User: The target is the bacterial ribosomal silencing factor RsfS.

Target sequence: MLEGYELAKKITELMLEKKAFDIKIIDLKGQNSSFDFFVLATGSVDQHIKTIADFVAKALSKLGVKPAGSEGKSNLNWVLLDYSEVIVHIFDPESREFYKLEKLFDDCVIEDIEEPEIA

Starting minibinder: MIEELRRAIEALASAGSQQYLLLYELLERLENRIAKAQRHFPGKSAEELVRIHDEGPPVPPEAAEDLEEVAFTLEAIQDILKRAQRELEERRRQ

Computed backbone of the complex, before any changes:
Amino acid sequence: MLEGYELAKKITELMLEKKAFDIKIIDLKGQNSSFDFFVLATGSVDQHIKTIADFVAKALSKLGVKPAGSEGKSNLNWVLLDYSEVIVHIFDPESREFYKLEKLFDDCVIEDIEEPEIA
Amino acid sequence: MIEELRRAIEALASAGSQQYLLLYELLERLENRIAKAQRHFPGKSAEELVRIHDEGPPVPPEAAEDLEEVAFTLEAIQDILKRAQRELEERRRQ
């Protein structure tokens, strides 16, 4: 059963497989929030964002995890995937910098998901 | 101001936009940040706090930081609302 933090971590692993970057998990538990986690990621261009989103959704569907909804198909600068307790946000670089969600939630525990080092 | 934002978010939810989920979370955070700033400015409304940030005289650093958090959060909510409303308008033209 994939839920909560384990679901959030699985999503970040899938995002890394498709080269998403600036990946973060925001822990909203204890914050009087309707959600447990936000997962943030950045894709470089609209097609890359679509690739990340489609891959995550397809892979989770194979594990029996279906989203409650999604947003952003007509404008790929910000894609939202709603997995109820975990909300996924995939931005282009301009939107990621403009909204600075991690600053808006800086009173939460934020985990940085590091890309594998390429030396 | 808060009730106007809430009504706009509810309209998005009724129109089928999923971005209302983020917006409700941000609205709650805005309310908390307004309350935090009000500790420095007893009796000031949310609108008055924004005016102090935008037009007021210099304030102590802690108060300035709290006002900036209010302004930053409000701006983010307003921009997200505008993008969501534009996307809904584009869908209706098809």

All structures here, and all verdicts on whether a change helps, hurts or preserves binding, are computed rather than measured.

What does R33S do in the binder?

Model: It is predicted to diminish binding. R33, on binder helix 2, hydrogen-bonds to the backbone of target L104 and forms a salt bridge with target D106. Serine is uncharged and probably too short for either role, though the mutant cannot be placed reliably on the target.

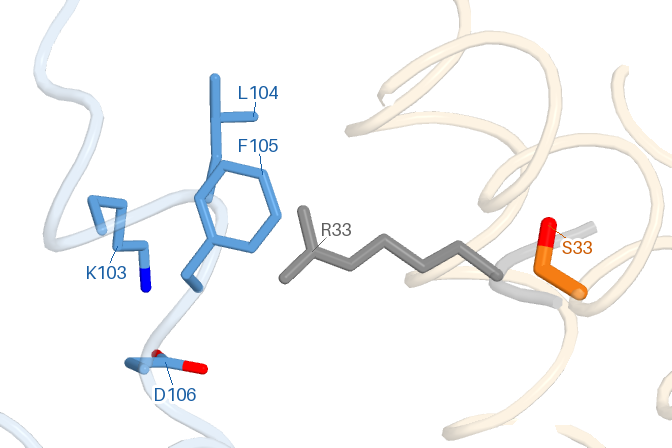
R33S is shown near target L104 and D106, with the old side chain gray, the new one orange and target residues blue. Dashes in these pictures mark polar contacts in a single prediction; only those that persist from model to model count as bonds in the text.

User: What about L21A with R29W?

Model: The pair brings a large predicted loss. Binder L21 rests against target F35 and D82, while R29 meets target L104 and F105 and pairs with D107. The mutant's position is uncertain, so either lost packing or lost charge could be responsible.

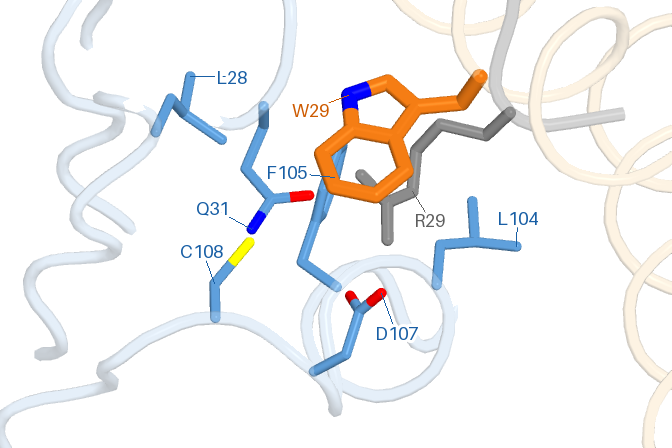
R29W is shown with target L104, F105 and D107.

User: And L22K?

Model: This mutant is far less likely to bind, by the model. L22 nestles among target F38, W78, H89 and L101. No dependable structure emerges with lysine, but burying a charge in this largely hydrophobic patch is probably costly.

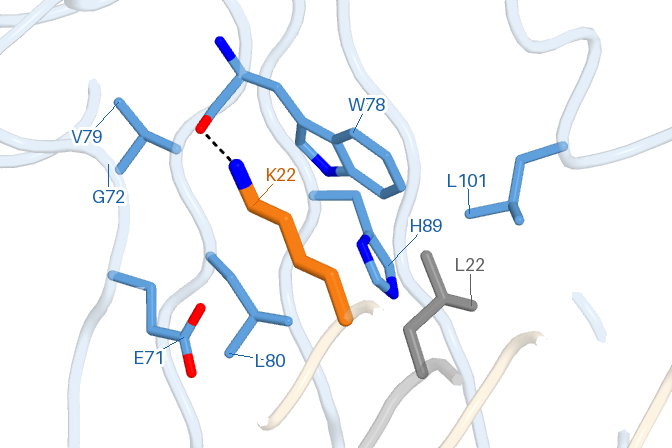
L22K appears beside target W78, H89 and L101.

User: How do E28D and I80Q fare together?

Model: They are predicted to diminish binding sharply. E28 only grazes target Q31 and N32, whereas I80, on binder helix 4, lies against target W78 and Y99. A polar glutamine beside those rings is the likelier cause, but the changes are not separated and the mutant's placement is unreliable.

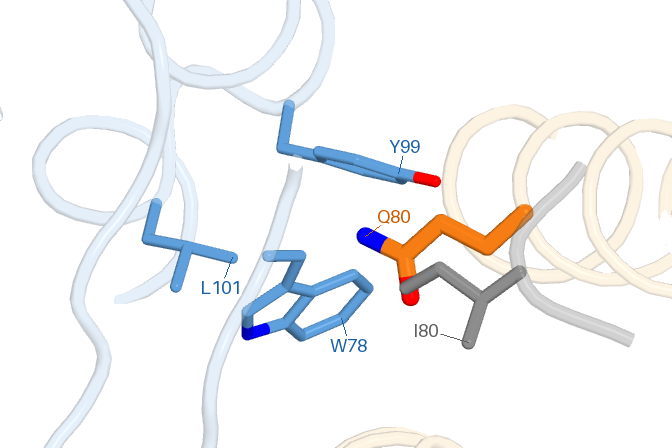
I80Q is shown with target W78, Y99 and L101.

User: What happens with Q18E?

Model: Predicted binding is about the same, so the baseline stays. Q18 touches target E71 and makes a backbone hydrogen bond to it. Glutamate loses that bond but contacts both S70 and E71 on the target, perhaps an even trade.

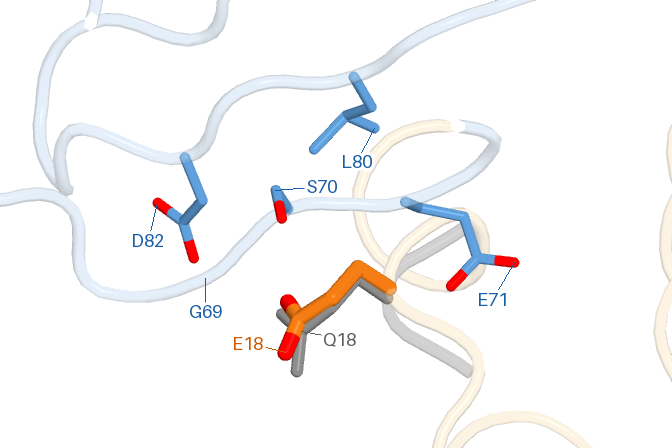
Q18E appears near target S70 and E71.

User: And Q18H at the same position?

Model: That is a large predicted gain, and it becomes the baseline. Histidine keeps the backbone bond to target E71, packs against target A68, G69, E71 and D82, and hydrogen-bonds to D82. Its ring seems to suit this acidic stretch of strands, offering both a flat surface and a hydrogen-bond donor.

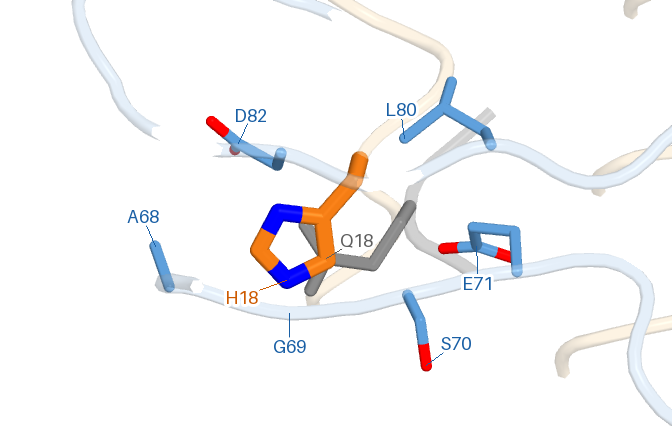
Q18H is shown with target A68, G69, E71 and D82.

User: What do D79L and E90Y do on that baseline?

Model: They make the design less likely to bind, by the model. Leucine keeps D79's contact with target F98 but loses its packing and hydrogen bond with Y99. Tyrosine replaces E90's hydrogen bond to target S74 with simple contact. The salt bridge from binder R33 to target D106 also goes, so several losses may contribute.

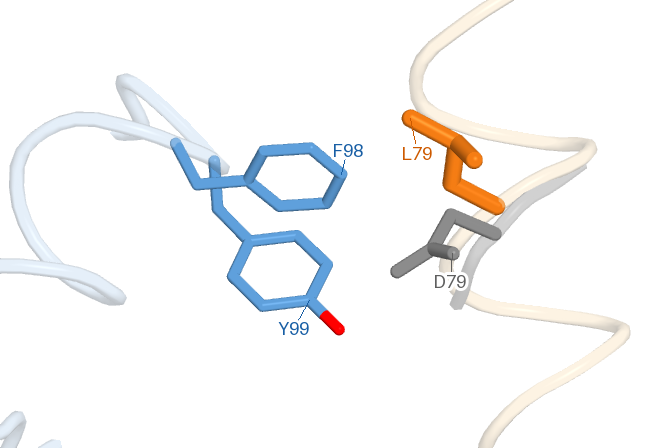
D79L appears beside target F98 and Y99.

User: How about R29V?

Model: The predicted loss is large. Valine still touches target F105 but cannot reproduce arginine's salt bridge with target D107. This suggests that the position needs reach and positive charge as well as packing.

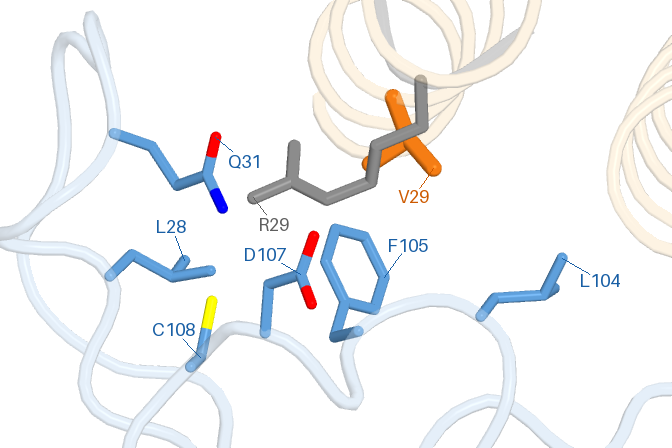
R29V is shown near target F105 and D107.

User: What does Q19K do?

Model: It is predicted to diminish binding greatly. Q19 lies against target W78 and L80. Lysine keeps W78, drops L80 and gains packing and a backbone hydrogen bond with target E71. Meanwhile binder H18 loses its packing against target A68, E71 and D82, so the cost may come from disturbing this neighbour.

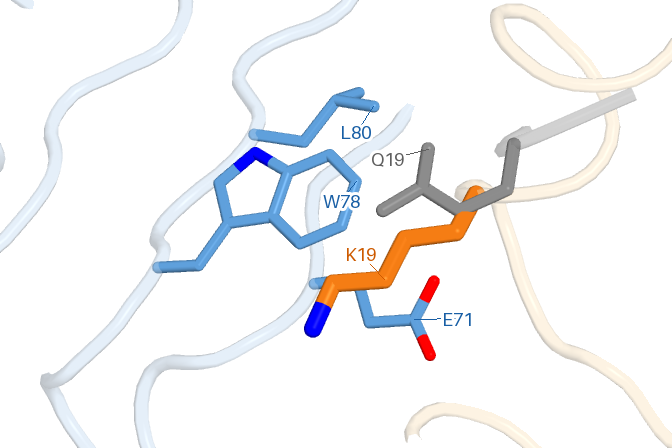
Q19K appears with target E71, W78 and L80.

User: And E90N?

Model: Modelled binding hardly shifts, and the change is not kept. E90's hydrogen bond to target S74 disappears, and asparagine finds no lasting partner. Binder E87 picks up a bond to S74, which may compensate.

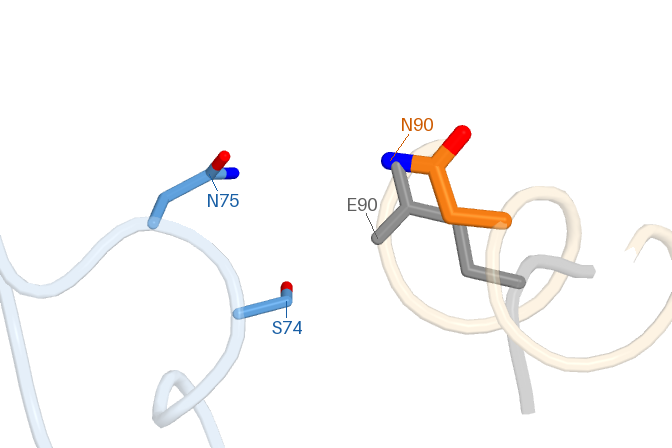
E90N is shown near target S74 and N75.

User: What about E75D plus A76Q?

Model: Together they give a predicted loss. E75 and A76 only brush target F98 and L104, respectively. Aspartate makes no stable contact, while glutamine bonds to the backbone of target F98 and Y99 and presses against Y99 and L104. Yet binder H18 and Q19 lose packing. The bulkier residue may shift the binder, though neither change is tested alone.

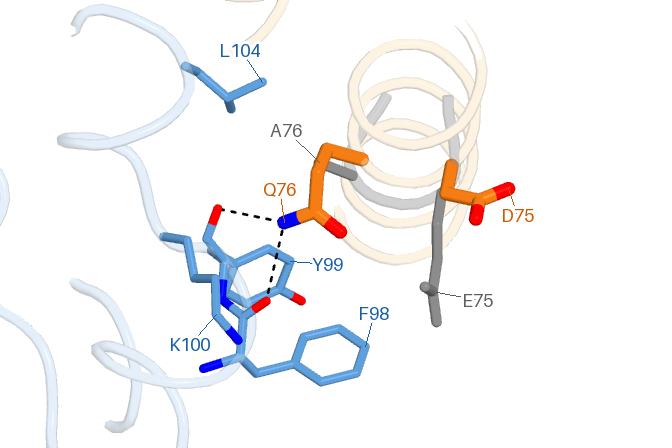
A76Q and E75D appear with target F98, Y99 and L104.

User: How does R33F fare?

Model: By the model, it is much less likely to bind. Phenylalanine merely skims target L104, giving up arginine's backbone bond there and its salt bridge with target D106. Since serine also fares worse, arginine's polar contacts seem to matter more than its bulk.

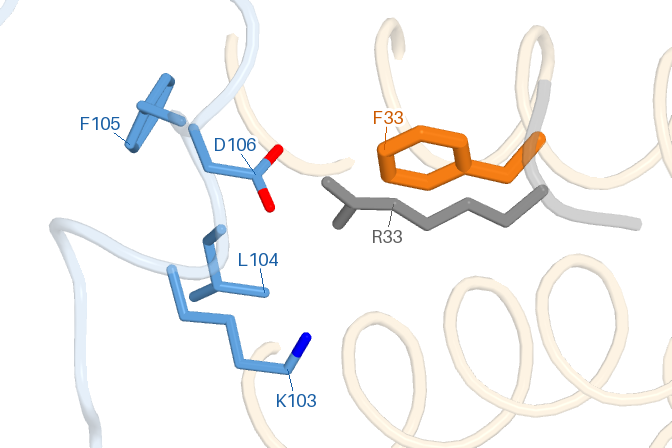
R33F is shown beside target L104 and D106.

User: What happens with E28K?

Model: It is predicted to boost binding and joins H18 in the baseline. E28 has no persistent target contact, but lysine hydrogen-bonds to the backbone of target Q31 and N32, and binder R29 gains a bond to Q31. Lysine can donate to backbone carbonyls where glutamate cannot, which plausibly secures this loop.

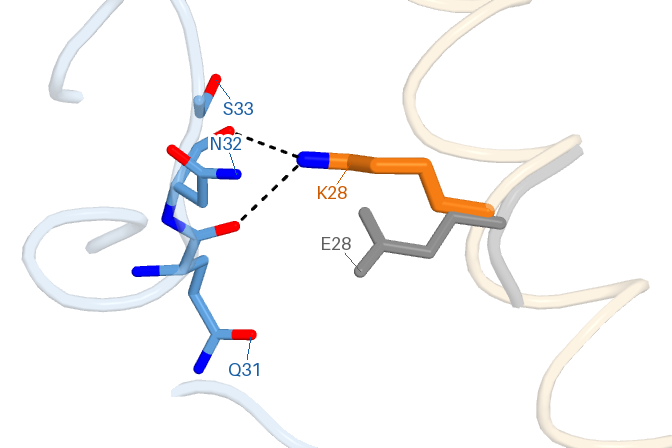
E28K appears near target Q31, N32 and S33.

User: And Q19K together with D79H?

Model: The pair yields a predicted gain, and both are carried forward. Lysine trades Q19's contact with target L80 for packing against target W78 and a salt bridge with E71. Histidine keeps D79's contact with target F98 but loses Y99.

Q19K alone, a large predicted loss on the earlier baseline, lacks that salt bridge and disturbs binder H18 more. Here H18 gives up only target A68. The difference could come from H79, from K28 being present, or both, so neither new change earns the credit alone.

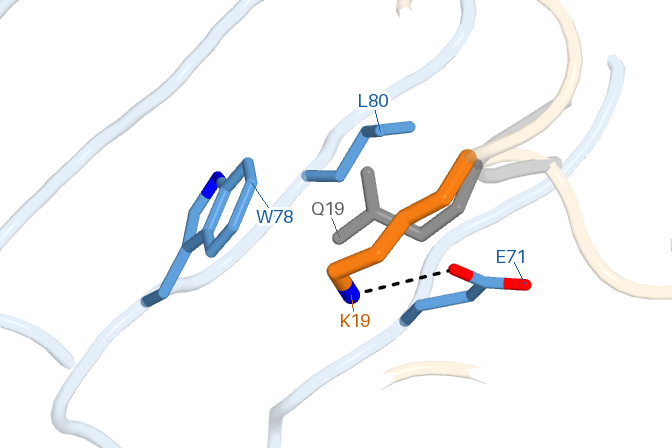
Q19K is shown with target E71, W78 and L80.

User: What about L5F?

Model: Predicted binding is essentially unchanged, and the baseline keeps leucine. The position lies on binder helix 1, where neither side chain makes sustained contact with the target.

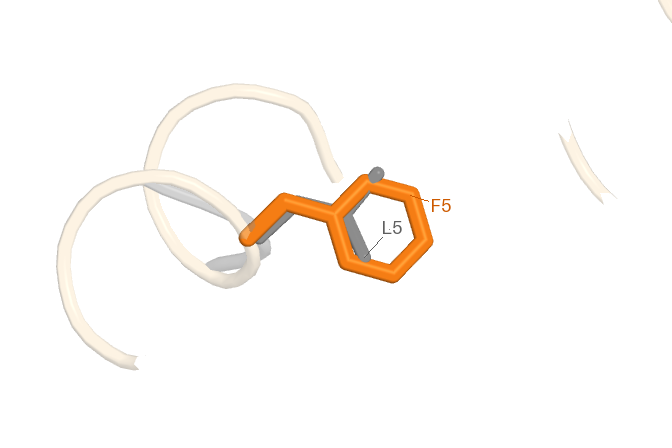
L5F is shown with no target residue close enough to draw.

User: What do S17M and L21Y do together?

Model: They produce a large predicted loss. Binder loop residue 17 scarcely meets target E71 as either serine or methionine. Tyrosine retains L21's contacts with target F35 and I87 and adds packing and a hydrogen bond with D82. However, binder K19 loses its salt bridge and E25 loses packing against target L28 and F35, which may outweigh the addition.

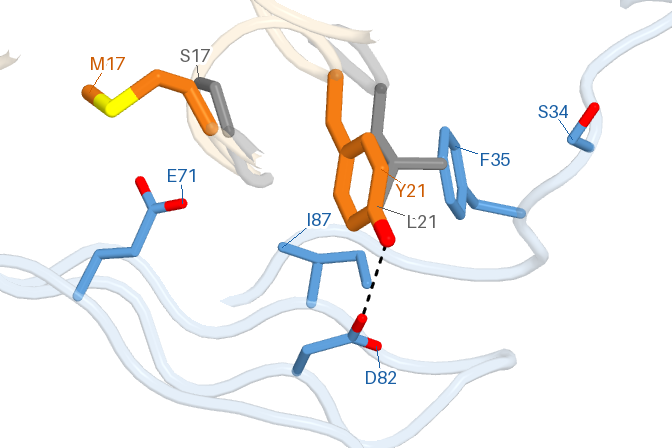
L21Y and S17M appear with target F35, E71, D82 and I87.

User: And L21Y with R83E?

Model: This mutant is less likely to bind, by the model. Tyrosine again touches target F35, D82 and I87. R83 hydrogen-bonds to target N77 and leans on W78, whereas glutamate only grazes target N77 and Y99. Binder R29 also loses its bond to target Q31. Removing arginine is a plausible cause, but tyrosine's share is unresolved.

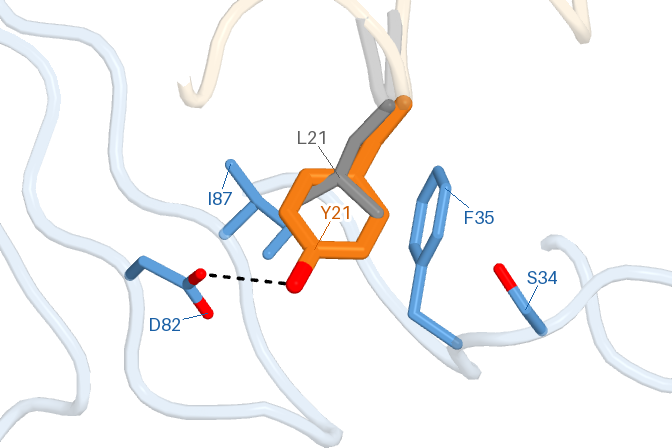
L21Y is shown beside target F35, D82 and I87.

User: What does S17M do alone?

Model: It is predicted to diminish binding steeply. Like serine, methionine hardly reaches target E71, so its own contacts do not explain the result. Nearby, binder H18 loses its hold on target D82 and K19 loses its salt bridge with E71. Serine may help the loop position these neighbours, and S17M could suffice to explain the loss when paired with L21Y.

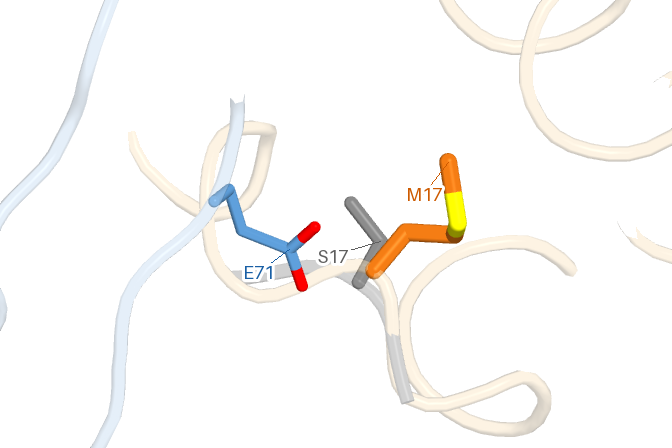
S17M appears near target E71.

User: Which design is best overall?

Model: The baseline carrying Q18H, Q19K, E28K and D79H, which the model rates far more likely to bind than the start.

Final sequence: MIEELRRAIEALASAGSHKYLLLYELLKRLENRIAKAQRHFPGKSAEELVRIHDEGPPVPPEAAEDLEEVAFTLEAIQHILKRAQRELEERRRQ

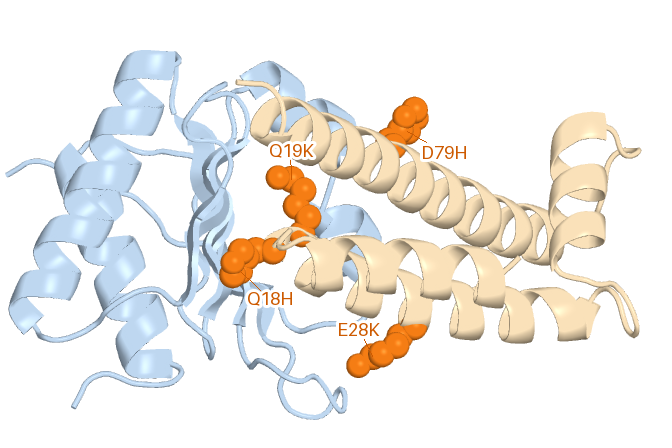
The whole final complex shows the target in pale blue and the binder in pale orange, with side chains that differ from the start as orange spheres.

User: What does this target want from a binder?

Model: The predictions favor a hydrophobic centre bordered by hydrogen-bond donors and positive charges. In the centre, binder L21, L22 and L26 on helix 2, with F72 and I80 on helix 4, cover target F35, F38, W78, Y99, L101, L104 and F105. Of these binder positions, only 22 is tested alone.

Around that centre, they favor histidine at binder position 18 against target E71 and D82, lysine at 28 for the backbone of target Q31 and N32, and arginines at 29 and 33 for target D107 and D106. Lysine at 19 is favored only in context, alongside binder K28 and H79, where it pairs with target E71.

They argue against lysine at 22, replacing the arginine at 29 or 33, and methionine in the loop at 17. Paired changes also suggest caution with a polar residue at 80, a larger one at 76 or an acidic one at 83. A new local contact is no guarantee of a predicted gain when existing contacts along helix 2 loosen.